Side-chain swaps in an antibody Fv against an anti-sigma factor antagonist

The target was an anti-sigma factor antagonist from Fusobacteriota (residues unprefixed): MLEKEIVNNRVIVSIDMDFTIQEARELKREMKIWEAEDIINVVLDMSRVKYIDSSAIGVLVTLLKYTKKQNGSLKLYSVGDDVMRILKLVNLVSFFDITDKLE

The starting Fv (heavy chain H:, light chain L:, each numbered sequentially) was: VH: EVQLVESGGGLIQPGGSLRLSCAASGLTLSWYYMHWVRQAPGKGLEWVSVLSRFRKTYYADSVKGRFTISRNNSKNTLYLQMNSLRAEDTAIYYCAREGRYSFDSWGQGTLVTVSS VL: DIQMTQSPSSVSASVGDRVTITCRASQGISSYFAWYQQKPGKAPQLLIYAADDLQSGVPPRFSGSGSGTDFTLTITSLQPEDFASYYCQQSRSRSGQTFGGGTKVEIK

Here is the predicted structure of the unmutated complex.
């Protein structure tokens, strides 16, 4: 379900719908590939995500740790109000680079 | 600020061809899903085509096989190549940027008239 | 394709009135849904995305509700500048999006 594109050492991933256990598992599999290919900059397009669960939150934290260890970046693009409320509730907003611009 | 400016519209005979352009400023087109939407005079909105950031293309059934969406990254410009034009293709053509669940930026449109 | 049935096709109302416009999707679309305003001679402008989230700069007299198949746009105190046509849109996937037929709101 995850569309992605790698350009240089950056990957952009589009999450088409809700970000739950299936999407979290796919991202975990992709992280193994990214580590092997030295992909250190990750952009998650969340513009179509209305809901995240604890599996998604766990993967987001894992991605943040991964990119920080690699001196890269994790950007969450176009996070909607419902997801923002969940991230605020669990006190994680300040840890993520949340942006409405991909550039 | 984001601006989308369409051009290339005009009067054309049935069976003819036109290429529409949508010049963008304030954004890098290749990062976004970009759409064409048209509106026949006095009618509602009709989705025409999308170009994904991954260069995948999709078309409405009414234009599939006749229209081609593309972009030139160095010119930051989206295109709609329209071939085998028909009277029912007469419309104002808008380019639009996909935002959250919606199209959050629109150009002003360019008029295409297909008439003998 | 998912068909969007919008009603009414037109409404005539006075300043201060409450106006309600509805859209029904031919199949479930969750909240992948938006409302647009279009003034004569102008491009559409986004009012509401994700069924109920107000776009930045849109006055709070506009609100949206609904999920699944039935969606509503409400203007709680109609103003003269709200004379326009309104369109709903389903965006269930990035391709094959469709719009409702439109509602023309006329100020008496």
């Amino acid at each position: 379900m995850l569309e992605k594109e790698i350009v240089n050492n950056r990957v952009i991933v589009s999450i088409d719908m809700d970000f739950t256990i299936q999407e979290a598992r796919e991202l975990k599999r992709e992280m193994k590939i990214w580590e092997a290919e030295d992909i250190i900059n990750v952009v998650l397009d969340m513009s179509r995500v209305k809901y995240i669960d604890s599996s998604a939150i766990g993967v987001l934290v894992t991605l943040l740790k991964y990119t920080k260890k690699q001196n890269g970046s994790l950007k969450l693009y176009s996070v909607g109000d419902d997801v923002m409320r969940i991230l605020k509730l669990v006190n994680l907003v300040s840890f993520f680079d949340i942006t409405d611009k991909l550039e | 600020e984001v601006q989308l400016v369409e051009s290339g519209g005009g009067l054309i005979q049935p069976g003819g061809s036109l290429r529409l352009s949508c010049a963008a400023s304030g954004l890098t087109l290749s990062w976004y899903y970009m759409h064409w939407v048209r509106q026949a005079p006095g009618k509602g909105l009709e989705w025409v085509s999308v170009l994904s950031r991954f260069r995948k293309t999709y078309y409405a059934d009414s234009v599939k096989g006749r229209f081609t969406i593309s972009r030139n990254n160095s010119k930051n410009t989206l295109y709609l190549q329209m071939n085998s034009l028909r009277a029912e293709d007469t419309a104002i053509y808008y380019c639009a940027r996909e935002g959250r669940y919606s199209f959050d930026s629109w150009g002003q449109g360019t008029l295409v008239t297909v008439s003998s | 394709d998912i068909q969007m049935t919008q009603s009414p096709s037109s409404v005539s109302a006075s300043v201060g009135d409450r106006v309600t416009i509805t859209c029904r999707a031919s199949q479930g679309i969750s909240s992948y849904f938006a409302w647009y305003q279009q003034k004569p001679g102008k491009a559409p402008q986004l009012l509401i995305y994700a069924a109920d989230d107000l776009q930045s700069g849109v006055p709070p007299r506009f609100s949206g509700s609904g999920s699944g198949t039935d969606f509503t746009l409400t203007i709680t105190s109609l103003q003269p500048e709200d004379f326009a046509s309104y369109y709903c849109q389903q965006s269930r996937s990035r391709s094959g999006q469709t719009f409702g037929g439109g509602t023309k709101v006329e100020i008496k």

All structures and binding outcomes were computational predictions, and none was measured.

The first mutant combined H:Y101R and L:F33L. H:Y101 had packed against R48 and hydrogen-bonded to the K50 backbone, while L:F33 had no steady target contact. Predicted binding was weaker than for the starting Fv, which remained the reference. The complex could not be modelled reliably, so neither swap could be singled out.

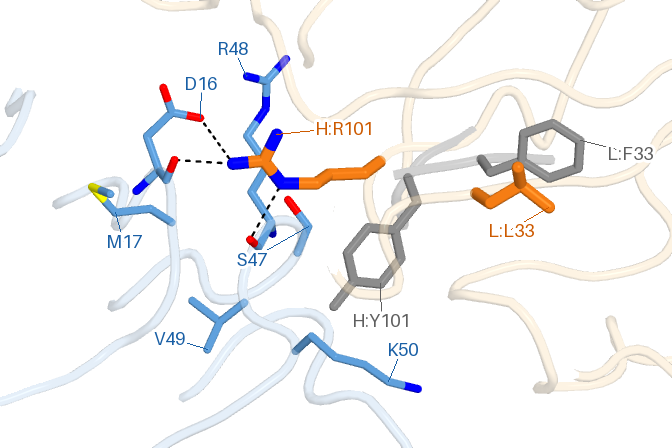
H:Y101R and L:F33L near R48 and K50, with old side chains gray, new ones orange and target residues blue. The close-ups each come from a single predicted structure, whose polar contacts are dashed; some don't hold up in repeat predictions, and the text doesn't count them.

H:Y32W enlarged a ring that had rested on L102. Predicted affinity fell. No dependable pose emerged, leaving poor accommodation of the bulkier indole as only a possibility.

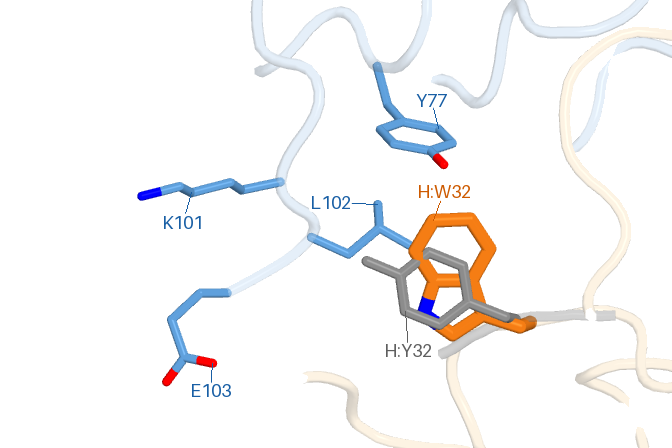
H:Y32W beside Y77, K101, L102 and E103.

H:R100H replaced an arginine that packed on S47 and S78, hydrogen-bonded to S78 and formed a salt bridge with D100. The mutant was a poorer predicted binder. Its placement was uncertain, but a shorter, mostly neutral histidine may have given up the salt bridge without compensation in this background.

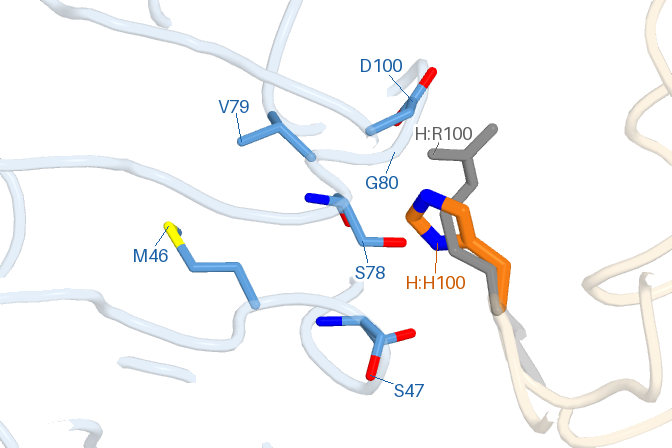
H:R100H with S47, S78 and D100.

H:Y101I removed the tyrosine that lay against R48 and bonded to the K50 backbone. Predicted affinity rose, and this mutant became the reference. Isoleucine kept the R48 packing without the hydrogen bond, and L:A50 now packed on K50. The more compact side chain may have let the light chain settle against this target loop.

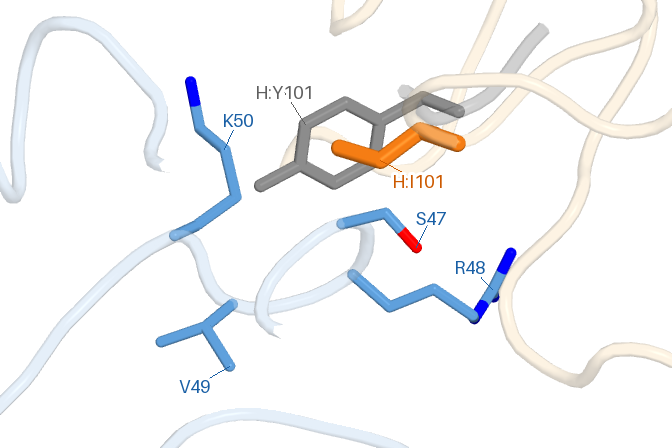
H:Y101I alongside S47, R48, V49 and K50.

H:R100H was next paired with L:Y32H. In the reference, H:R100 contacted S47, S78 and G80 and bridged to D100, while L:Y32 packed on R48 and hydrogen-bonded to D18 and the R48 backbone. Predicted binding was stronger, and both swaps were carried forward. H:H100 lacked the salt bridge but kept the S78 hydrogen bonds and added one to the V49 backbone. L:H32 retained only the R48 backbone bond, while L:S31 and L:A50 gained contacts with K50. Since H:R100H alone had been unfavorable, its effect probably depended on H:I101, L:H32 or both.

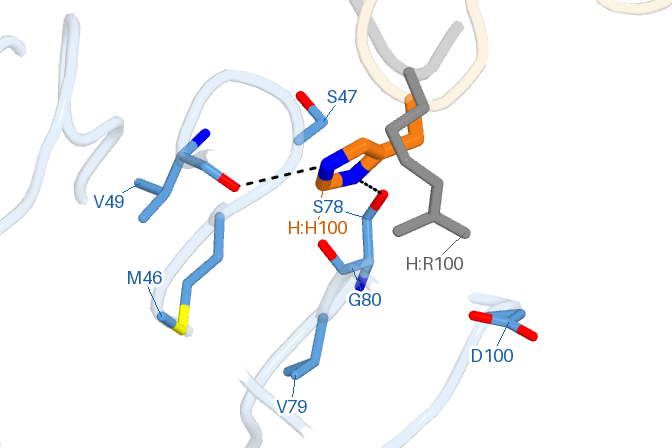
H:R100H among S47, V49, S78, G80 and D100.

H:H100R and H:I101F together replaced the histidine bonded to V49 and S78 and the isoleucine that packed on R48 and shared a backbone hydrogen bond with S47. Predicted affinity fell sharply. Arginine recovered the D100 salt bridge, and phenylalanine spread along S47 to K50, so the contacts did not readily explain the loss. A ring at H:101 may have suited this loop less well than isoleucine, although that swap was not isolated.

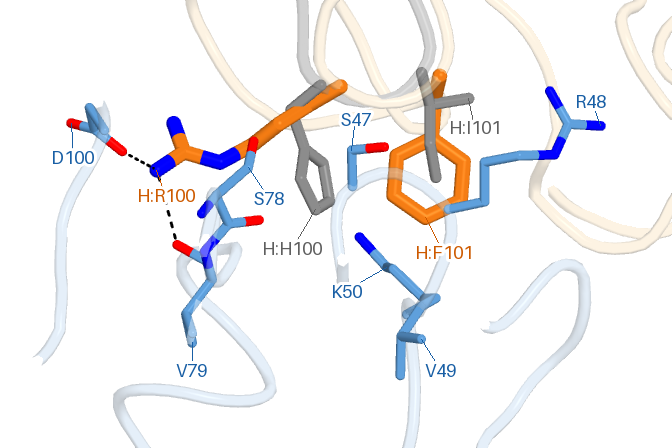
H:H100R and H:I101F with S47, R48, K50, S78 and D100.

L:S93E placed an acid where serine had only grazed R48. Predicted binding was essentially unchanged, and the swap was not kept. Glutamate likewise stayed at the fringe of R48, forming no salt bridge despite its complementary charge.

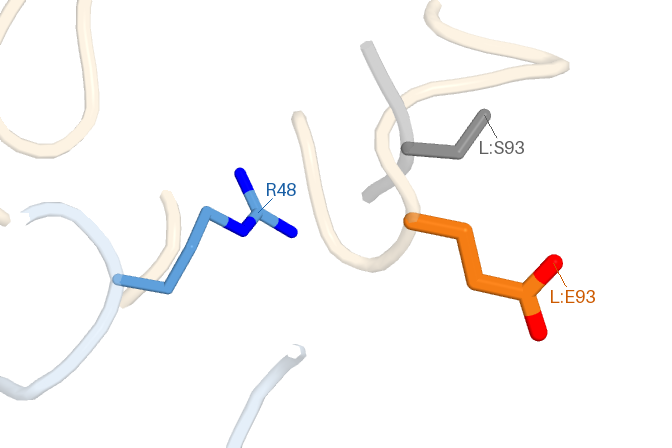
L:S93E next to R48.

Another mutant carried H:H100N and L:H32Y. H:H100 had packed on S47 and G80 and bonded to V49 and S78, and L:H32 had bonded to the R48 backbone. This was a poorer predicted binder. Asparagine held S47 and S78 but lost V49 and G80, while tyrosine restored packing on R48. The lost histidine contacts may have mattered, but either swap could have contributed.

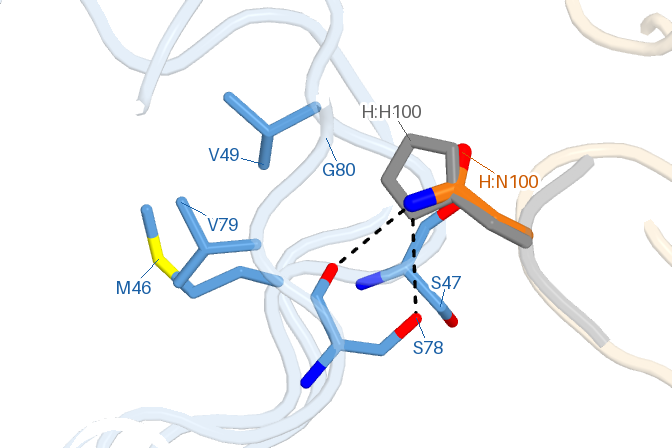
H:H100N near S47, V49, S78 and G80.

L:A50K lengthened a residue that packed on the target's K50 and bonded to it through its own backbone. Predicted binding was much weaker. The pose shifted, the new lysine merely brushed V79 and G80, and H:H100 lost its contacts with S47 and V49. Both bulk and like charge probably made lysine a poor neighbor for the target's K50.

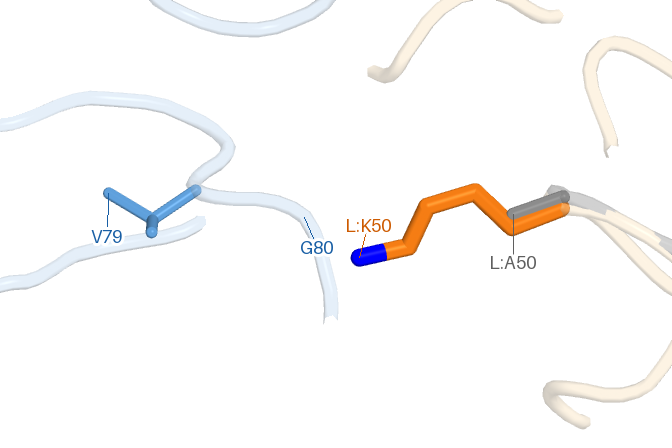
L:A50K near V79 and G80, with the old binder laid onto the new pose.

H:Y32W was then combined with L:S91D. H:Y32 lay in marginal contact with Y77 and K101 to E103, and the L:S91 backbone bonded to R48. The result was a far poorer predicted binder. Without a trustworthy model of the complex, the cause remained open, although H:Y32W had also been unfavorable alone.

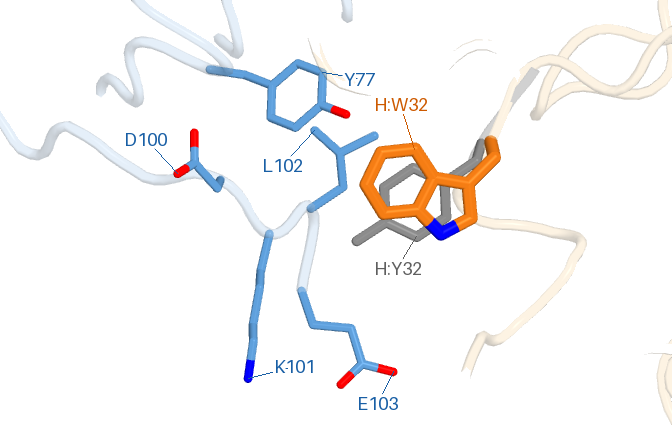
H:Y32W with Y77 and D100 to E103.

H:H100S shortened the histidine that packed on S47 and G80 and bonded to V49 and S78. Predicted affinity fell. Serine kept only a hydrogen bond to S78, suggesting that the ring's reach and packing were useful in this background.

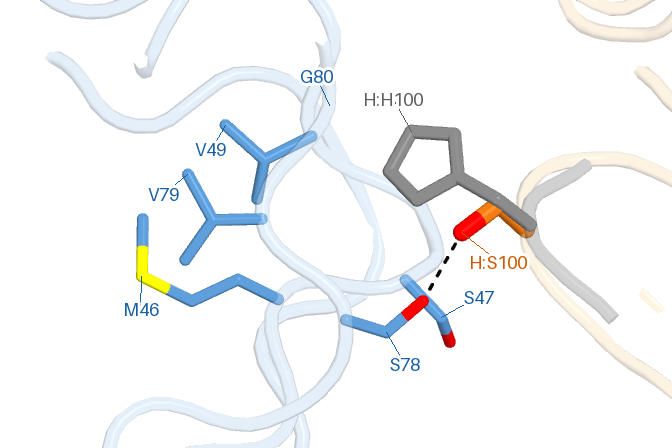
H:H100S beside S47, V49, S78 and G80.

H:R53N and H:F54K altered an arginine salt-bridged to D45 and a phenylalanine lying on E5 and I12. The pair gave weaker predicted binding. Asparagine packed on L102 instead, lysine still lay on E5 and I12, and the H:T28 contacts with E103 and a hydrogen bond from H:H100 to S78 were lost. Lysine may have covered this strand surface less well than an aromatic ring, but the effects were not separated.

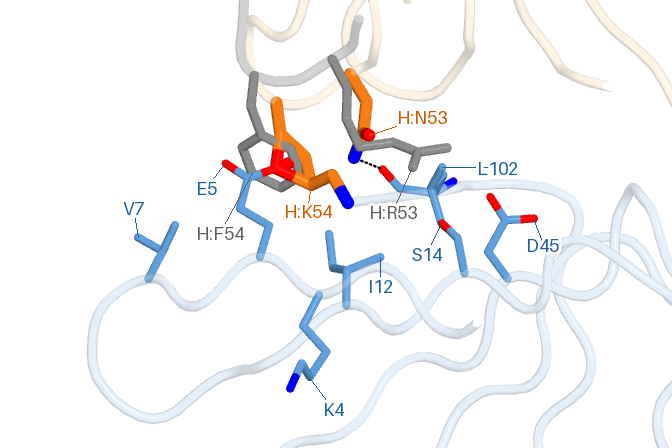
H:R53N and H:F54K with E5, I12, D45 and L102.

L:D52N neutralized an aspartate that paired with K50 but also sat near the like-charged D82. Predicted affinity held about level, and the reference stood. Asparagine hydrogen-bonded to K50, so relief from repulsion may have offset the missing salt bridge.

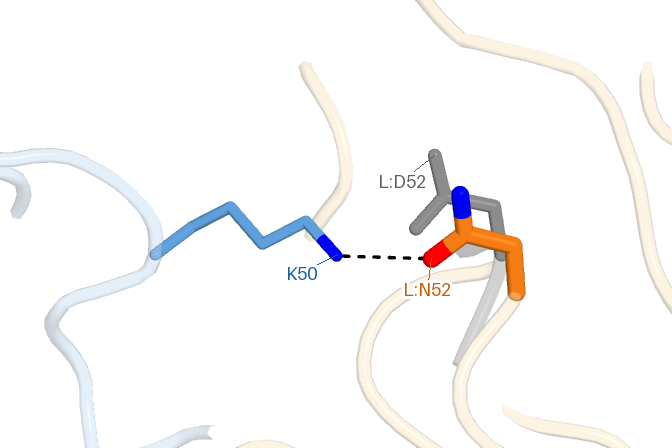
L:D52N next to K50.

H:R53K was made together with H:G99A. The arginine had paired with D45, and the glycine had scarcely reached S47. Predicted binding was weaker. Lysine preserved the salt bridge and packed on L102, alanine made no consistent contact, and H:H100 traded packing on S47 for S78. H:T28 also lost contacts with E103. The added methyl group may have disturbed CDR-H3, though lysine could also have been responsible.

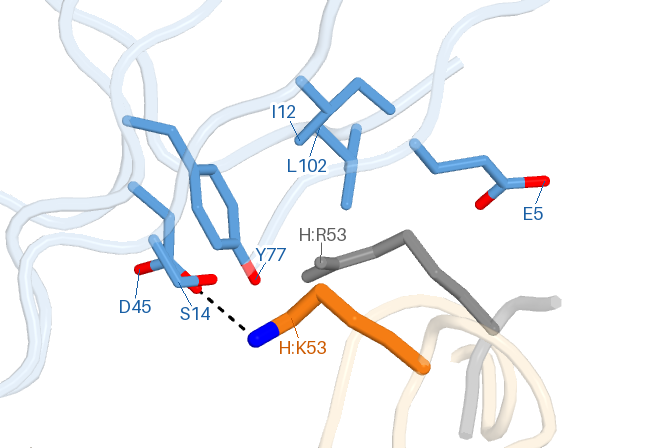
H:R53K near I12, D45 and L102.

H:R53L exchanged the same partner of D45 for a hydrophobic residue. The mutant was a better predicted binder and became the reference. Leucine packed on D45, H:W31 gained a backbone hydrogen bond to Y77 and packing on K101, and H:Y58 bonded to E3. Contacts of H:T28 with E103 and a bond from H:H100 to S78 disappeared. The salt bridge thus seemed dispensable, perhaps because leucine let neighboring residues seat more favorably.

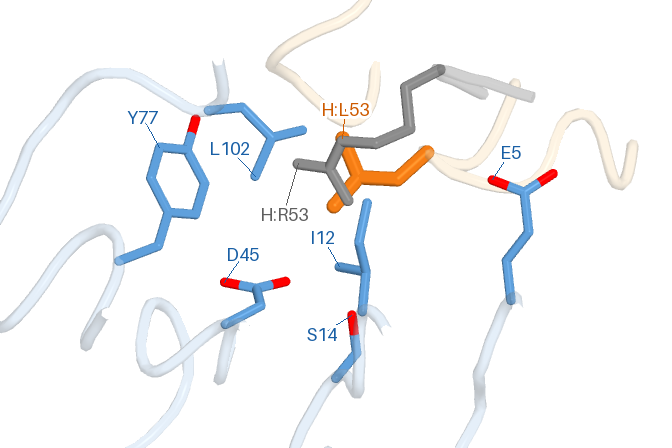
H:R53L among I12, S14, D45, Y77 and L102.

H:W31Y reduced the ring of a residue that packed on K101 and L102 and bonded through its backbone to Y77. Predicted affinity fell steeply. Tyrosine kept those contacts and added E103, but H:Y33 and H:Y58 lost their hydrogen bonds to E3, and H:E98 lost its salt bridge with R48. The larger indole may have helped position the heavy chain for these other interactions.

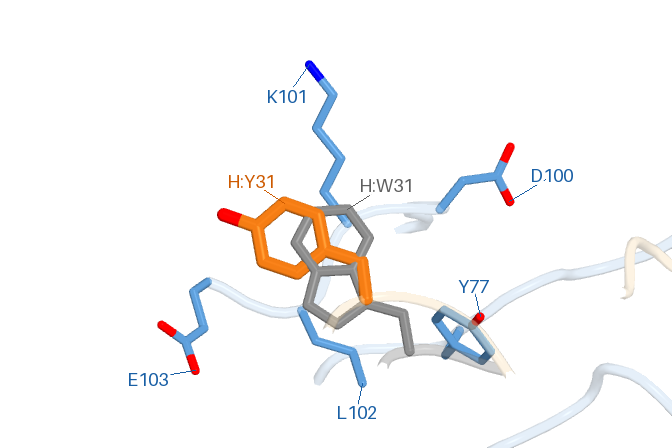
H:W31Y with Y77, K101, L102 and E103.

The best design carried H:R53L, H:R100H, H:Y101I and L:Y32H, and was a far better predicted binder than the starting Fv, with a confidently modelled interface: VH: EVQLVESGGGLIQPGGSLRLSCAASGLTLSWYYMHWVRQAPGKGLEWVSVLSLFRKTYYADSVKGRFTISRNNSKNTLYLQMNSLRAEDTAIYYCAREGHISFDSWGQGTLVTVSS VL: DIQMTQSPSSVSASVGDRVTITCRASQGISSHFAWYQQKPGKAPQLLIYAADDLQSGVPPRFSGSGSGTDFTLTITSLQPEDFASYYCQQSRSRSGQTFGGGTKVEIK

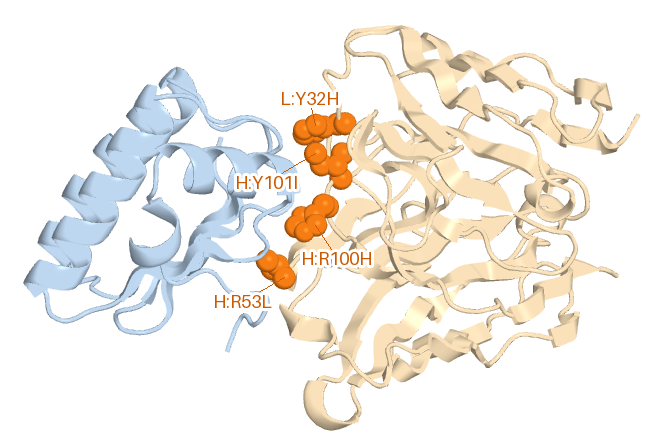
The final complex, with the target pale blue, the binder pale orange and side chains that differ from the start as orange spheres.

Overall, the predictions favored a binder that surrounded the target loop from S47 to K50. R48 was held by the acid H:E98, packing from H:I101 and hydrogen bonds from L:H32 and the backbones of L:S91 and L:R92, while L:R94 bridged to D16 and D45. K50 was met by the small L:A50 and the acids L:D52 and L:D53, though asparagine served about as well at L:52. Isoleucine was preferred to tyrosine at H:101, and histidine at H:100 was favored only in the company of H:I101 and L:H32. Toward the target's strands and C-terminus, the favored side chains were tryptophan at H:31 and leucine at H:53, with H:F54 providing aromatic packing and H:Y33 and H:Y58 bonding to E3.

The predictions argued against lysine at L:50, tryptophan at H:32, tyrosine at H:31 and serine at H:100, and less directly, from paired swaps, against arginine or phenylalanine at H:101. The salt bridges from H:53 and H:100 did not need preserving, and the fit of neighboring loops appeared to matter more than charge pairing at those positions.